# Nanobody recognition of a Chengkuizengella exosporium protein

The target is exosporium protein C from Chengkuizengella, or possibly one domain of it: MKRVLFSQTADPPILLPLDGEEVTLLSLEVPECDKHKLFKIDVSFELNFSVRLEPVTLPFLVDLHYQLFDGSGDGRMELTPILKETVCGTAKVNPQVVDFESNTTPNLTIVAEGLVNQNLTLVANLNIVQGKVIFPLVRVRAMSVKIFP

The starting binder is a nanobody: AVQLQASGGGFVQPGGSLRLSCAASGFTVDDYSMGWFRQAPGKEREFVSAIRRGVDYTYYADSVKGRFTISRDNSKNTVYLQMNSLRAEDTATYYCARRGRNGFFPLSDPSAYDVWGQGTQVTVSS

Here is the predicted structure of the unmutated complex.
């Protein structure tokens, strides 16, 4: 029999640290009796932020990093490599300071066989290479796990 | 149905004040960035102000900075534009709009807005 575990929340909103520190977006417990089975894991989340471009021609470059783990803390094991979504560009706005808004919905799907720990953990951090990032907010985030006998 | 209803326009003398309201139905205003635009006869629609989804971060056109204030009341599902120190050049039809386009766009770009209200007329004249 197939089983589905699901977690979705938008509350509380999470501000990603501007210094690039990792944040846990979502954690989902997996029953001990299911750990040896085959899993299809789907995750998604929405990232919204503003970028202020003061010099008209300077480029903006931000990398969103996210990763799925088996477990949390020191004993965690990678289920994915570090995944990356890049937001970049330049603005030709004369003569004003212009605020841009970025809204993206990163997602991933993986299949995993056997888990060592009791939870699945989605983490993210921002790598701000260039640009003034304002209020990088994650609200909606979801994980769906299908478990096969 | 998703709708925006702008109201609160009228006649006012230079130096006066008005407060516009934009009531939303069919969606939660805090889930979307919201904007005000205006259009005078024979002119292109121009950006006035925006407020970001989920945070009270605001952005203004240079022509209205310090005079206008955008705000959001989630309990009434409504966005406001407080207009102070009004001038003749503020005369226009004012539109509120919901930002719905994914990607990377200026807060001032009307093409990023997917729902538009009916306009409300603001006339500043002595």

The site lies mostly on β-strands. Target residues Asp99 to Asn103 offer backbone hydrogen bonds to the binder's CDR3 loop, beside a hydrophobic patch that includes target Val51, Phe60, Val87 and Phe100. CDR2 covers target Asn48, Ser50 and Phe135, while CDR1 reaches target Arg139.

Numbering runs sequentially along each chain and follows no antibody scheme. Each round compares a binder variant with the reference, the best design so far. All structures and binding effects here are computed predictions, not experimental measurements.

## Round 1

My prediction is that Arg53 to Asp with Pro106 to Arg greatly weakens binding. In the starting binder, Arg53 of CDR2 forms a salt bridge with target Glu46 and a hydrogen bond with target Asn103, while Pro106 of CDR3 rests against target Phe100. The variant cannot be placed reliably. An aspartate facing a glutamate may be repelled, but either replacement could be responsible.

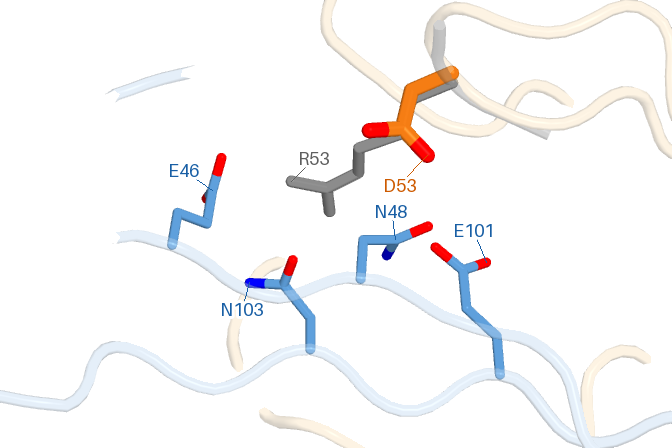
Arg53 to Asp, overlaid on the reference pose, with the old side chain gray, the new one orange, and target Glu46, Asn48, Glu101 and Asn103 blue. Each close-up shows one of several predicted models, with close polar atoms joined by dashes; the text goes by what most predictions agree on, which may be fewer bonds.

## Round 2

Versus the reference, the variant with Val55 to Tyr and Arg99 to His is predicted to be much the weaker binder. Val55 in CDR2 lies against target Phe135 and Leu137, and Arg99 in CDR3 pairs with target Glu101. No dependable complex emerges. Tyrosine may crowd the valine's space, and a rigid histidine ring may fit poorly beside the glutamate.

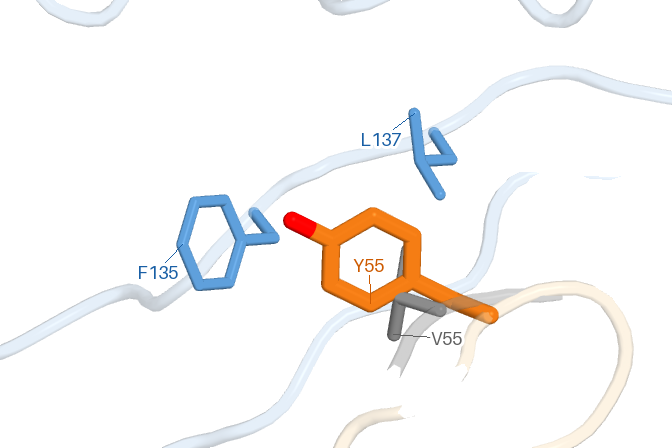
Val55 to Tyr, with target Phe135 and Leu137.

## Round 3

With Tyr57 to Ala and Arg99 to His, predicted recognition of the target is far poorer than in the reference. Tyr57 in CDR2 hydrogen-bonds to target Arg52 and Asp99 and covers target Ile134 and Phe135. Alanine lacks both the hydroxyl and the ring. However, the variant's position is uncertain, and the histidine shared with round 2 could also explain the loss.

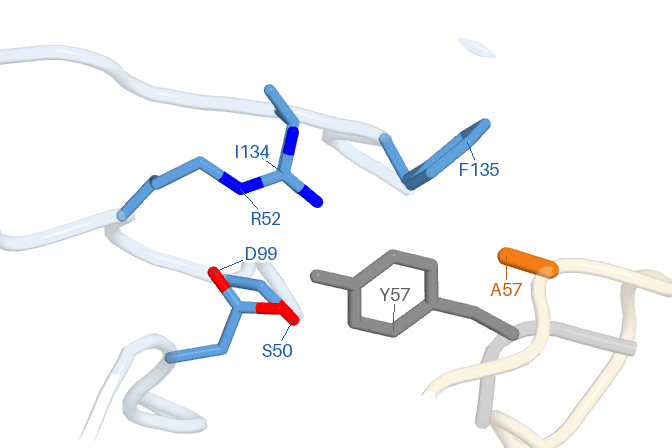
Tyr57 to Ala, with target Arg52, Asp99, Ile134 and Phe135.

## Round 4

I expect that Arg52 to Ser with Arg99 to Asn sharply weakens binding. The binder's Arg52, in CDR2, hydrogen-bonds to the backbone of target Asn48, Ile134 and Phe135 and to the side chains of target Asn48 and Ser50. It also leans on target Phe49 and Phe135. The variant finds no convincing orientation. Serine seems too short to span this network, although its effect cannot be separated from the asparagine's.

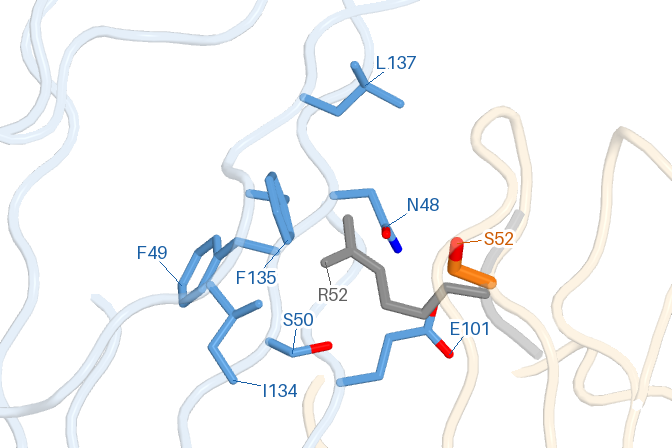
Arg52 to Ser, with target Asn48, Phe49, Ser50, Ile134 and Phe135.

## Round 5

Against the reference, the variant with Asp30 to Tyr and Arg52 to Asp is modelled as a far weaker binder. Asp30 in CDR1 holds target Arg139 by a salt bridge and a hydrogen bond from its own backbone. Tyrosine removes that charge, while aspartate at binder position 52 cannot donate hydrogen bonds to the target's carbonyls. Either may explain why no trustworthy complex forms in the model.

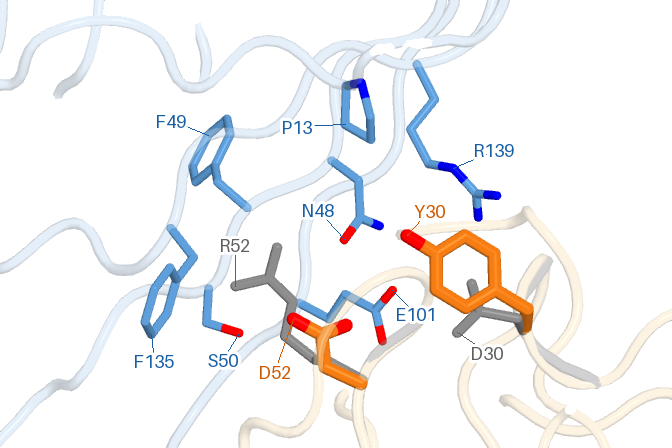
Arg52 to Asp and Asp30 to Tyr, overlaid on the reference pose, with target Asn48, Ser50, Phe135 and Arg139.

## Round 6

With Gly54 to Tyr and Leu107 to Ile, predicted recognition improves over the reference. Gly54 in CDR2 only grazes target Leu137 and Arg139. Tyrosine lies against both, as well as target Glu46 and Asn48, and hydrogen-bonds to that glutamate. In CDR3, Ile107 keeps the backbone hydrogen bond to target Asp99 but loses leucine's packing against target Asp99 and Glu101.

Nearby, binder Arg53 gives up its salt bridge to target Glu46 and now pairs with target Glu101, and its hydrogen bond to target Asn103 gives way to packing. Binder Tyr59 gains a hydrogen bond to target Ser50, while binder Asp30 loses its backbone bond to target Arg139. Filling the space beside the glycine is the likeliest benefit, though neither replacement is tested alone. Both pass into the new reference.

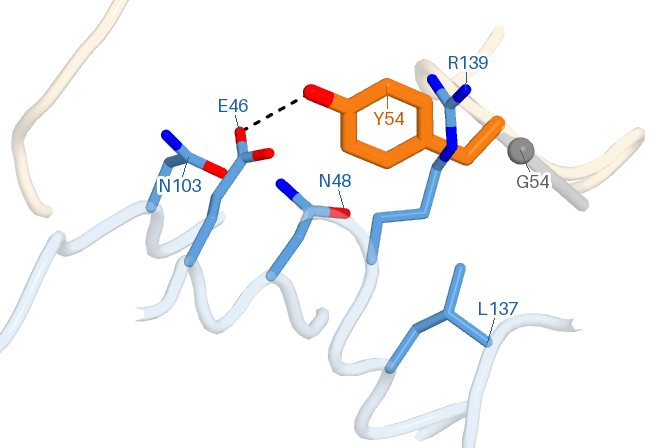
Gly54 to Tyr, with target Glu46, Asn48, Leu137 and Arg139.

## Round 7

My prediction is that Arg52 to Thr with Arg53 to Leu severely weakens binding. These neighbouring binder arginines supply the hydrogen bonds around target Asn48 and a salt bridge to target Glu101. The variant has no well-defined placement. Threonine probably lacks the necessary reach, and leucine offers no charge to the glutamate.

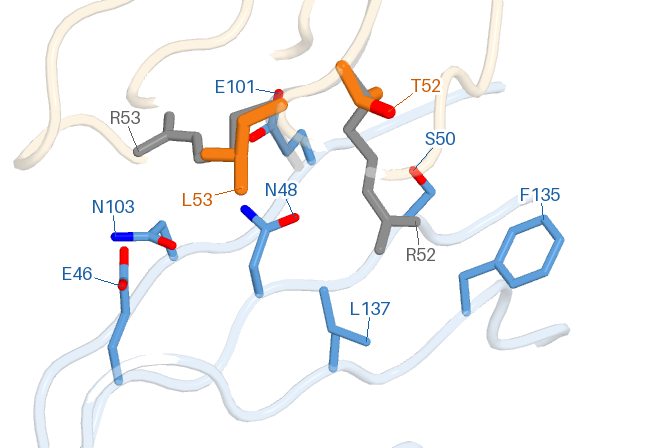
Arg52 to Thr and Arg53 to Leu, overlaid on the reference pose, with target Asn48, Ser50, Glu101 and Asn103.

## Round 8

Versus the reference, the variant with Asp31 to Trp and Arg52 to Met is expected to bind much more weakly. Asp31 in CDR1 forms a salt bridge with target Arg139, which tryptophan cannot do. Methionine mimics the long stem of binder Arg52 but has none of its hydrogen-bond donors. With no reliable structure for the variant, both losses remain plausible causes.

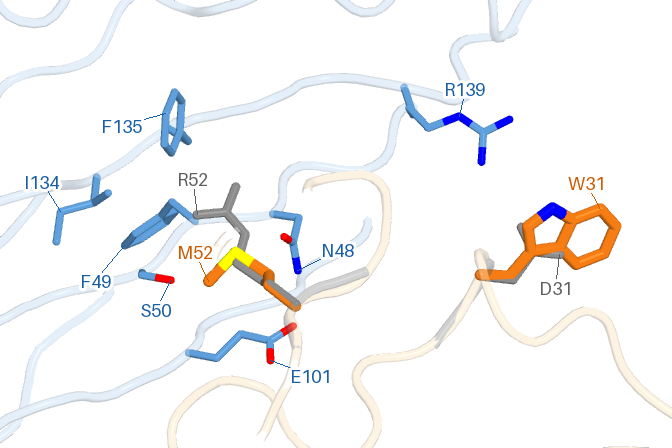
Arg52 to Met and Asp31 to Trp, overlaid on the reference pose, with target Asn48, Ser50, Phe135 and Arg139.

## Round 9

With Asp31 to Leu and Tyr54 to Ile, computed recognition falls far below that of the reference. Both replacements put hydrocarbon where polar groups meet charged partners, target Arg139 and Glu46 respectively. The binding geometry is unresolved, but branched isoleucine may be a poor substitute for a flat ring bearing a hydroxyl.

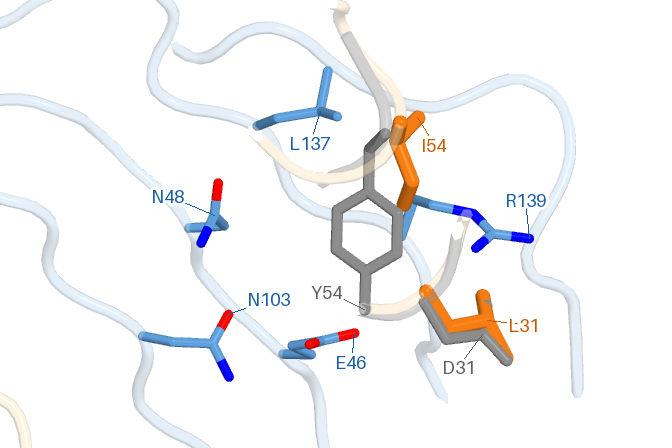
Tyr54 to Ile and Asp31 to Leu, overlaid on the reference pose, with target Glu46, Asn48, Leu137 and Arg139.

## Round 10

I expect that Arg53 to Thr with Arg101 to Gly greatly weakens binding. Binder Arg53 pairs with target Glu101. Arg101 in CDR3 pairs with target Glu46, and its backbone hydrogen-bonds to target Asn103. No credible arrangement is found for the variant, perhaps because these glutamates lose partners and glycine loosens the loop.

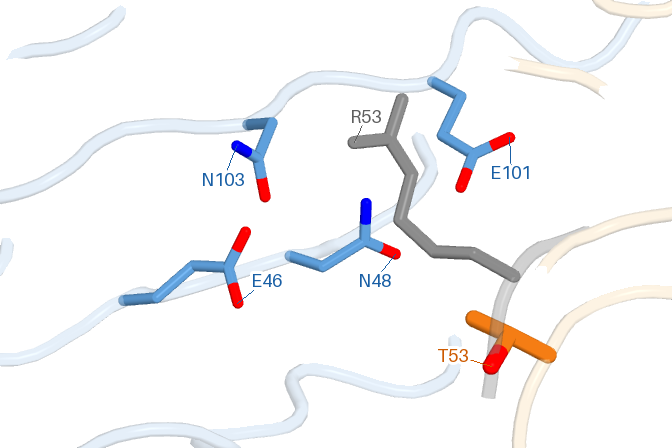
Arg53 to Thr, with target Glu46, Asn48, Glu101 and Asn103.

## Round 11

Compared with the reference, the variant with Arg53 to Gly and Tyr57 to Arg is predicted to be a far weaker binder. Glycine removes the side chain that meets target Asn48, Glu101 and Asn103. Arginine brings a charge to where the binder's tyrosine covers nonpolar target Ile134 and Phe135. Both look unfavorable, although the modelled complex is too uncertain to show which matters more.

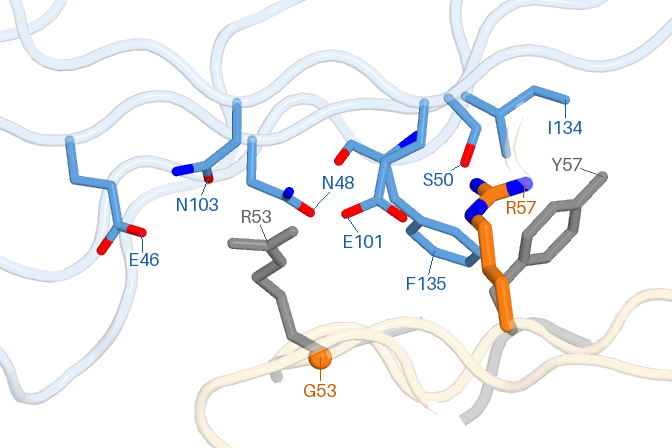
Arg53 to Gly and Tyr57 to Arg, overlaid on the reference pose, with target Asn48, Glu101, Ile134 and Phe135.

## Round 12

With Arg52 to Lys and Pro106 to Gly, modelled recognition is much poorer than in the reference. Lysine keeps the charge of binder Arg52 but lacks the flat guanidinium group that donates hydrogen bonds in several directions. Glycine gives up proline's rigidity and the ring that touches target Val97 and Phe100. The variant has no secure placement, and either loss could account for that.

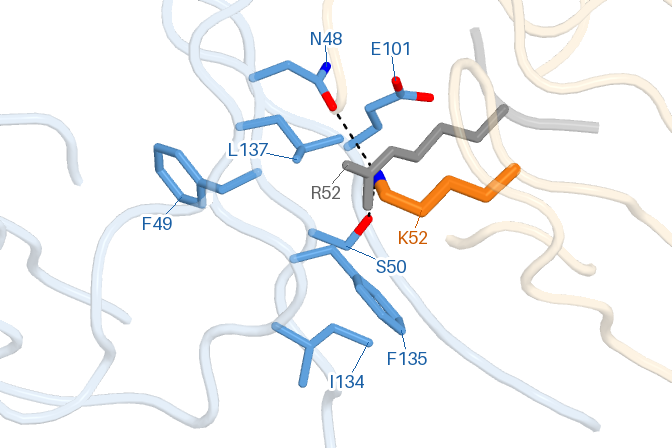
Arg52 to Lys, with target Asn48, Ser50, Ile134 and Phe135.

## Round 13

My prediction is that Tyr59 to Lys with Asn102 to His weakens binding by a wide margin. Tyr59 in CDR2 hydrogen-bonds to target Ser50 and rests on target Asp99. Lysine trades the hydrogen bond for a salt bridge with that aspartate, but comes close to the like-charged Arg52 of the target.

In CDR3, Asn102 hydrogen-bonds to target Asn103, which histidine scarcely reaches. The backbone bond between binder Gly103 and target Asn103 also disappears. Repulsion and frayed backbone pairing may outweigh the new salt bridge.

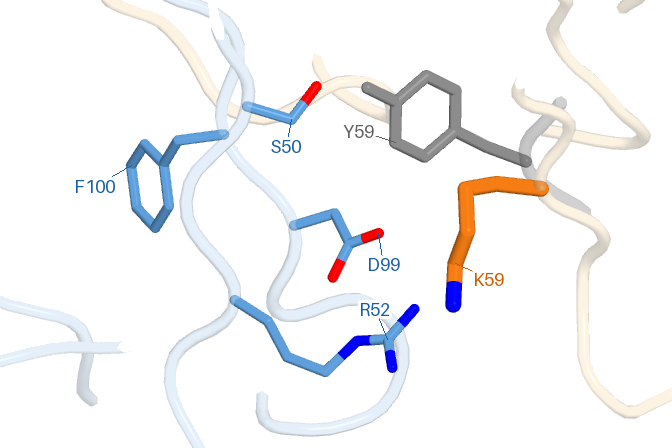
Tyr59 to Lys, with target Ser50, Arg52, Asp99 and Phe100.

## Round 14

Versus the reference, the variant with Arg52 to Lys and Phe104 to Asp is computed to be much the weaker binder. Phe104 in CDR3 nestles among target Val51, Phe60, Val87, Phe100 and Ser102, where burying a carboxylate should be costly. The variant cannot be positioned with confidence, and the lysine may again disturb the hydrogen bonds of CDR2.

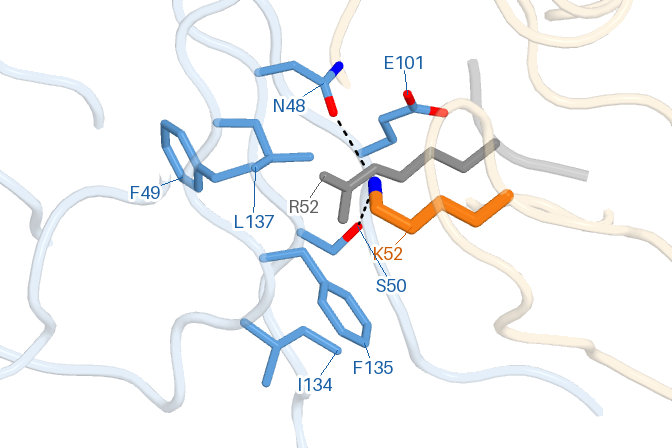
Arg52 to Lys, with target Asn48, Phe49, Ser50 and Phe135.

## Round 15

With Arg52 to His and Arg99 to Tyr, predicted recognition is far poorer than in the reference. Histidine is probably too short to link target Asn48 and Phe135 as arginine does. Tyrosine puts a bulky ring where binder Arg99 meets the side chain and backbone of target Glu101. No reliable geometry is available to distinguish these effects.

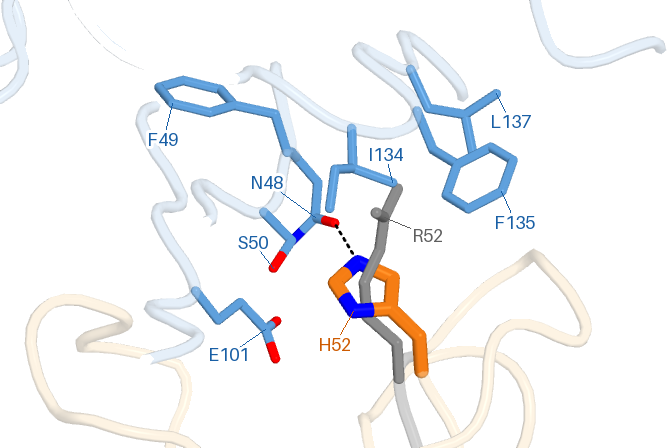
Arg52 to His, with target Asn48, Ser50, Ile134 and Phe135.

## Round 16

I expect that Gly103 to His with Pro106 to Trp sharply weakens binding. Binder Gly103 pairs backbone to backbone with target Asn103, and binder Pro106 fits against target Val97 and Phe100. The variant's binding mode is uncertain, but large rings plausibly push this closely fitted stretch of CDR3 off the target strand.

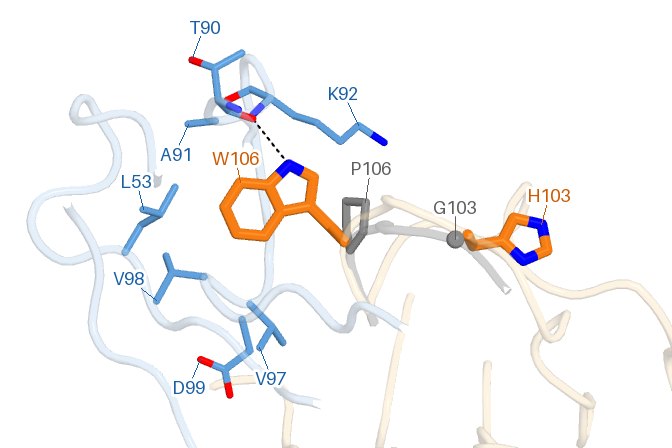
Pro106 to Trp and Gly103 to His, with target Leu53, Thr90, Ala91, Lys92, Val97, Val98 and Asp99.

## Round 17

Versus the reference, the variant with Arg99 to Leu and Phe105 to Arg is predicted to be the stronger binder. Leucine still touches target Glu101, though arginine's salt bridge and its hydrogen bond to that residue's backbone are gone. Binder Arg105 keeps the backbone pairing that phenylalanine makes with the same glutamate, and binder Ile107 gains contact with target Phe100.

The contacts do not fully explain the gain or assign it to one replacement. They do suggest that the salt bridge from binder position 99 is dispensable, perhaps because binder Arg53 also pairs with target Glu101. This variant becomes the reference.

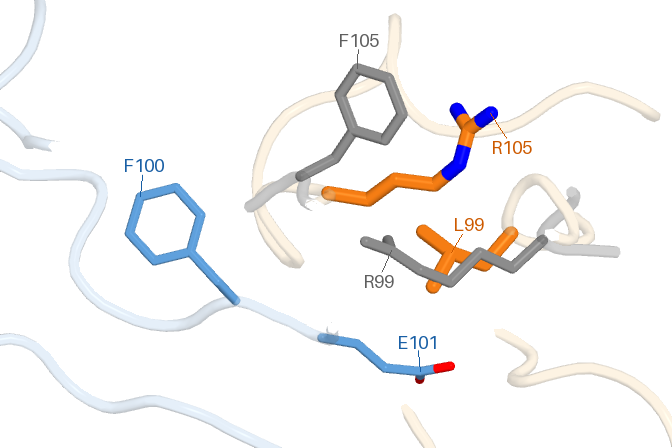
Phe105 to Arg and Arg99 to Leu, with target Phe100 and Glu101.

## Round 18

With Tyr54 to Arg and Ser108 to Gly, modelled recognition is much poorer than in the reference. Binder Arg54 loses tyrosine's contacts with target Glu46 and Asn48 and lies against the like-charged target Arg139. Binder Arg53 switches from target Glu101 to Glu46, while binder Arg101 loses its bridge to the latter. Position 108 in CDR3 only brushes target Val97 with either residue, so the arginine is the likelier cause, though it is not tested alone.

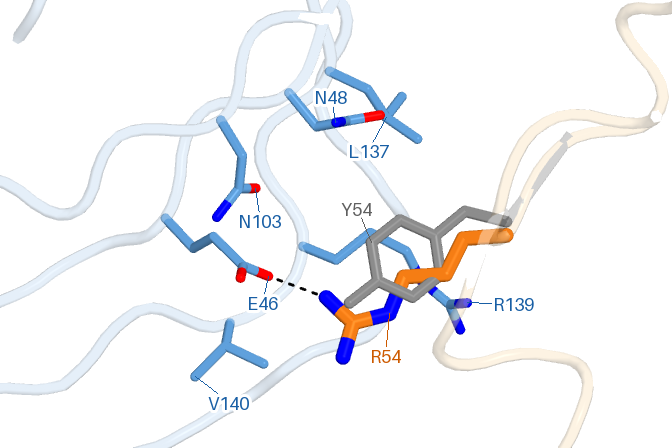
Tyr54 to Arg, with target Glu46, Asn48, Asn103, Leu137 and Arg139.

## The final design

The best design comes from round 17 and carries Gly54 to Tyr, Arg99 to Leu, Phe105 to Arg and Leu107 to Ile. It is predicted to bind far better than the starting nanobody, with a confidently modelled interface.

Its sequence is: AVQLQASGGGFVQPGGSLRLSCAASGFTVDDYSMGWFRQAPGKEREFVSAIRRYVDYTYYADSVKGRFTISRDNSKNTVYLQMNSLRAEDTATYYCARLGRNGFRPISDPSAYDVWGQGTQVTVSS

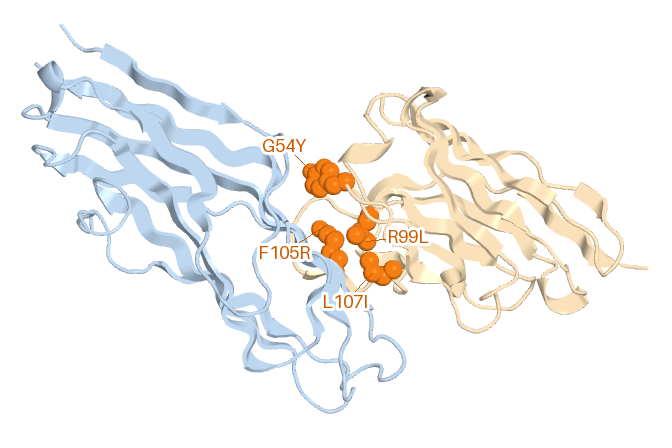
The whole final complex, with the target pale blue, the binder pale orange, and side chains that differ from the start as orange spheres.

## What the target wants from a binder

Because replacements come in pairs, preferences at single positions are inferences. In CDR2, the predictions favor Arg52 for its reach and hydrogen bonding, and every variant lacking it fares far worse. They also favor Arg53 near the target's glutamates, Tyr54 between target Glu46 and Arg139, Tyr57 over target Ile134 and Phe135, and Tyr59 beside target Ser50.

In CDR3, they favor backbone pairing from binder positions 103, 105 and 107 to target Asn103, Glu101 and Asp99. Compact Gly103 and Pro106 appear to support this pairing, with binder Phe104 on the hydrophobic patch and binder Arg101 and Asn102 adding polar contacts. Leucine at binder position 99 is favored together with arginine at 105.

The predictions argue against bulk at binder positions 103 and 106, charge on the hydrophobic patch, and large uncharged residues in place of the CDR1 aspartates. They also disfavor positive side chains at binder positions 54 and 59, where the target presents arginines of its own.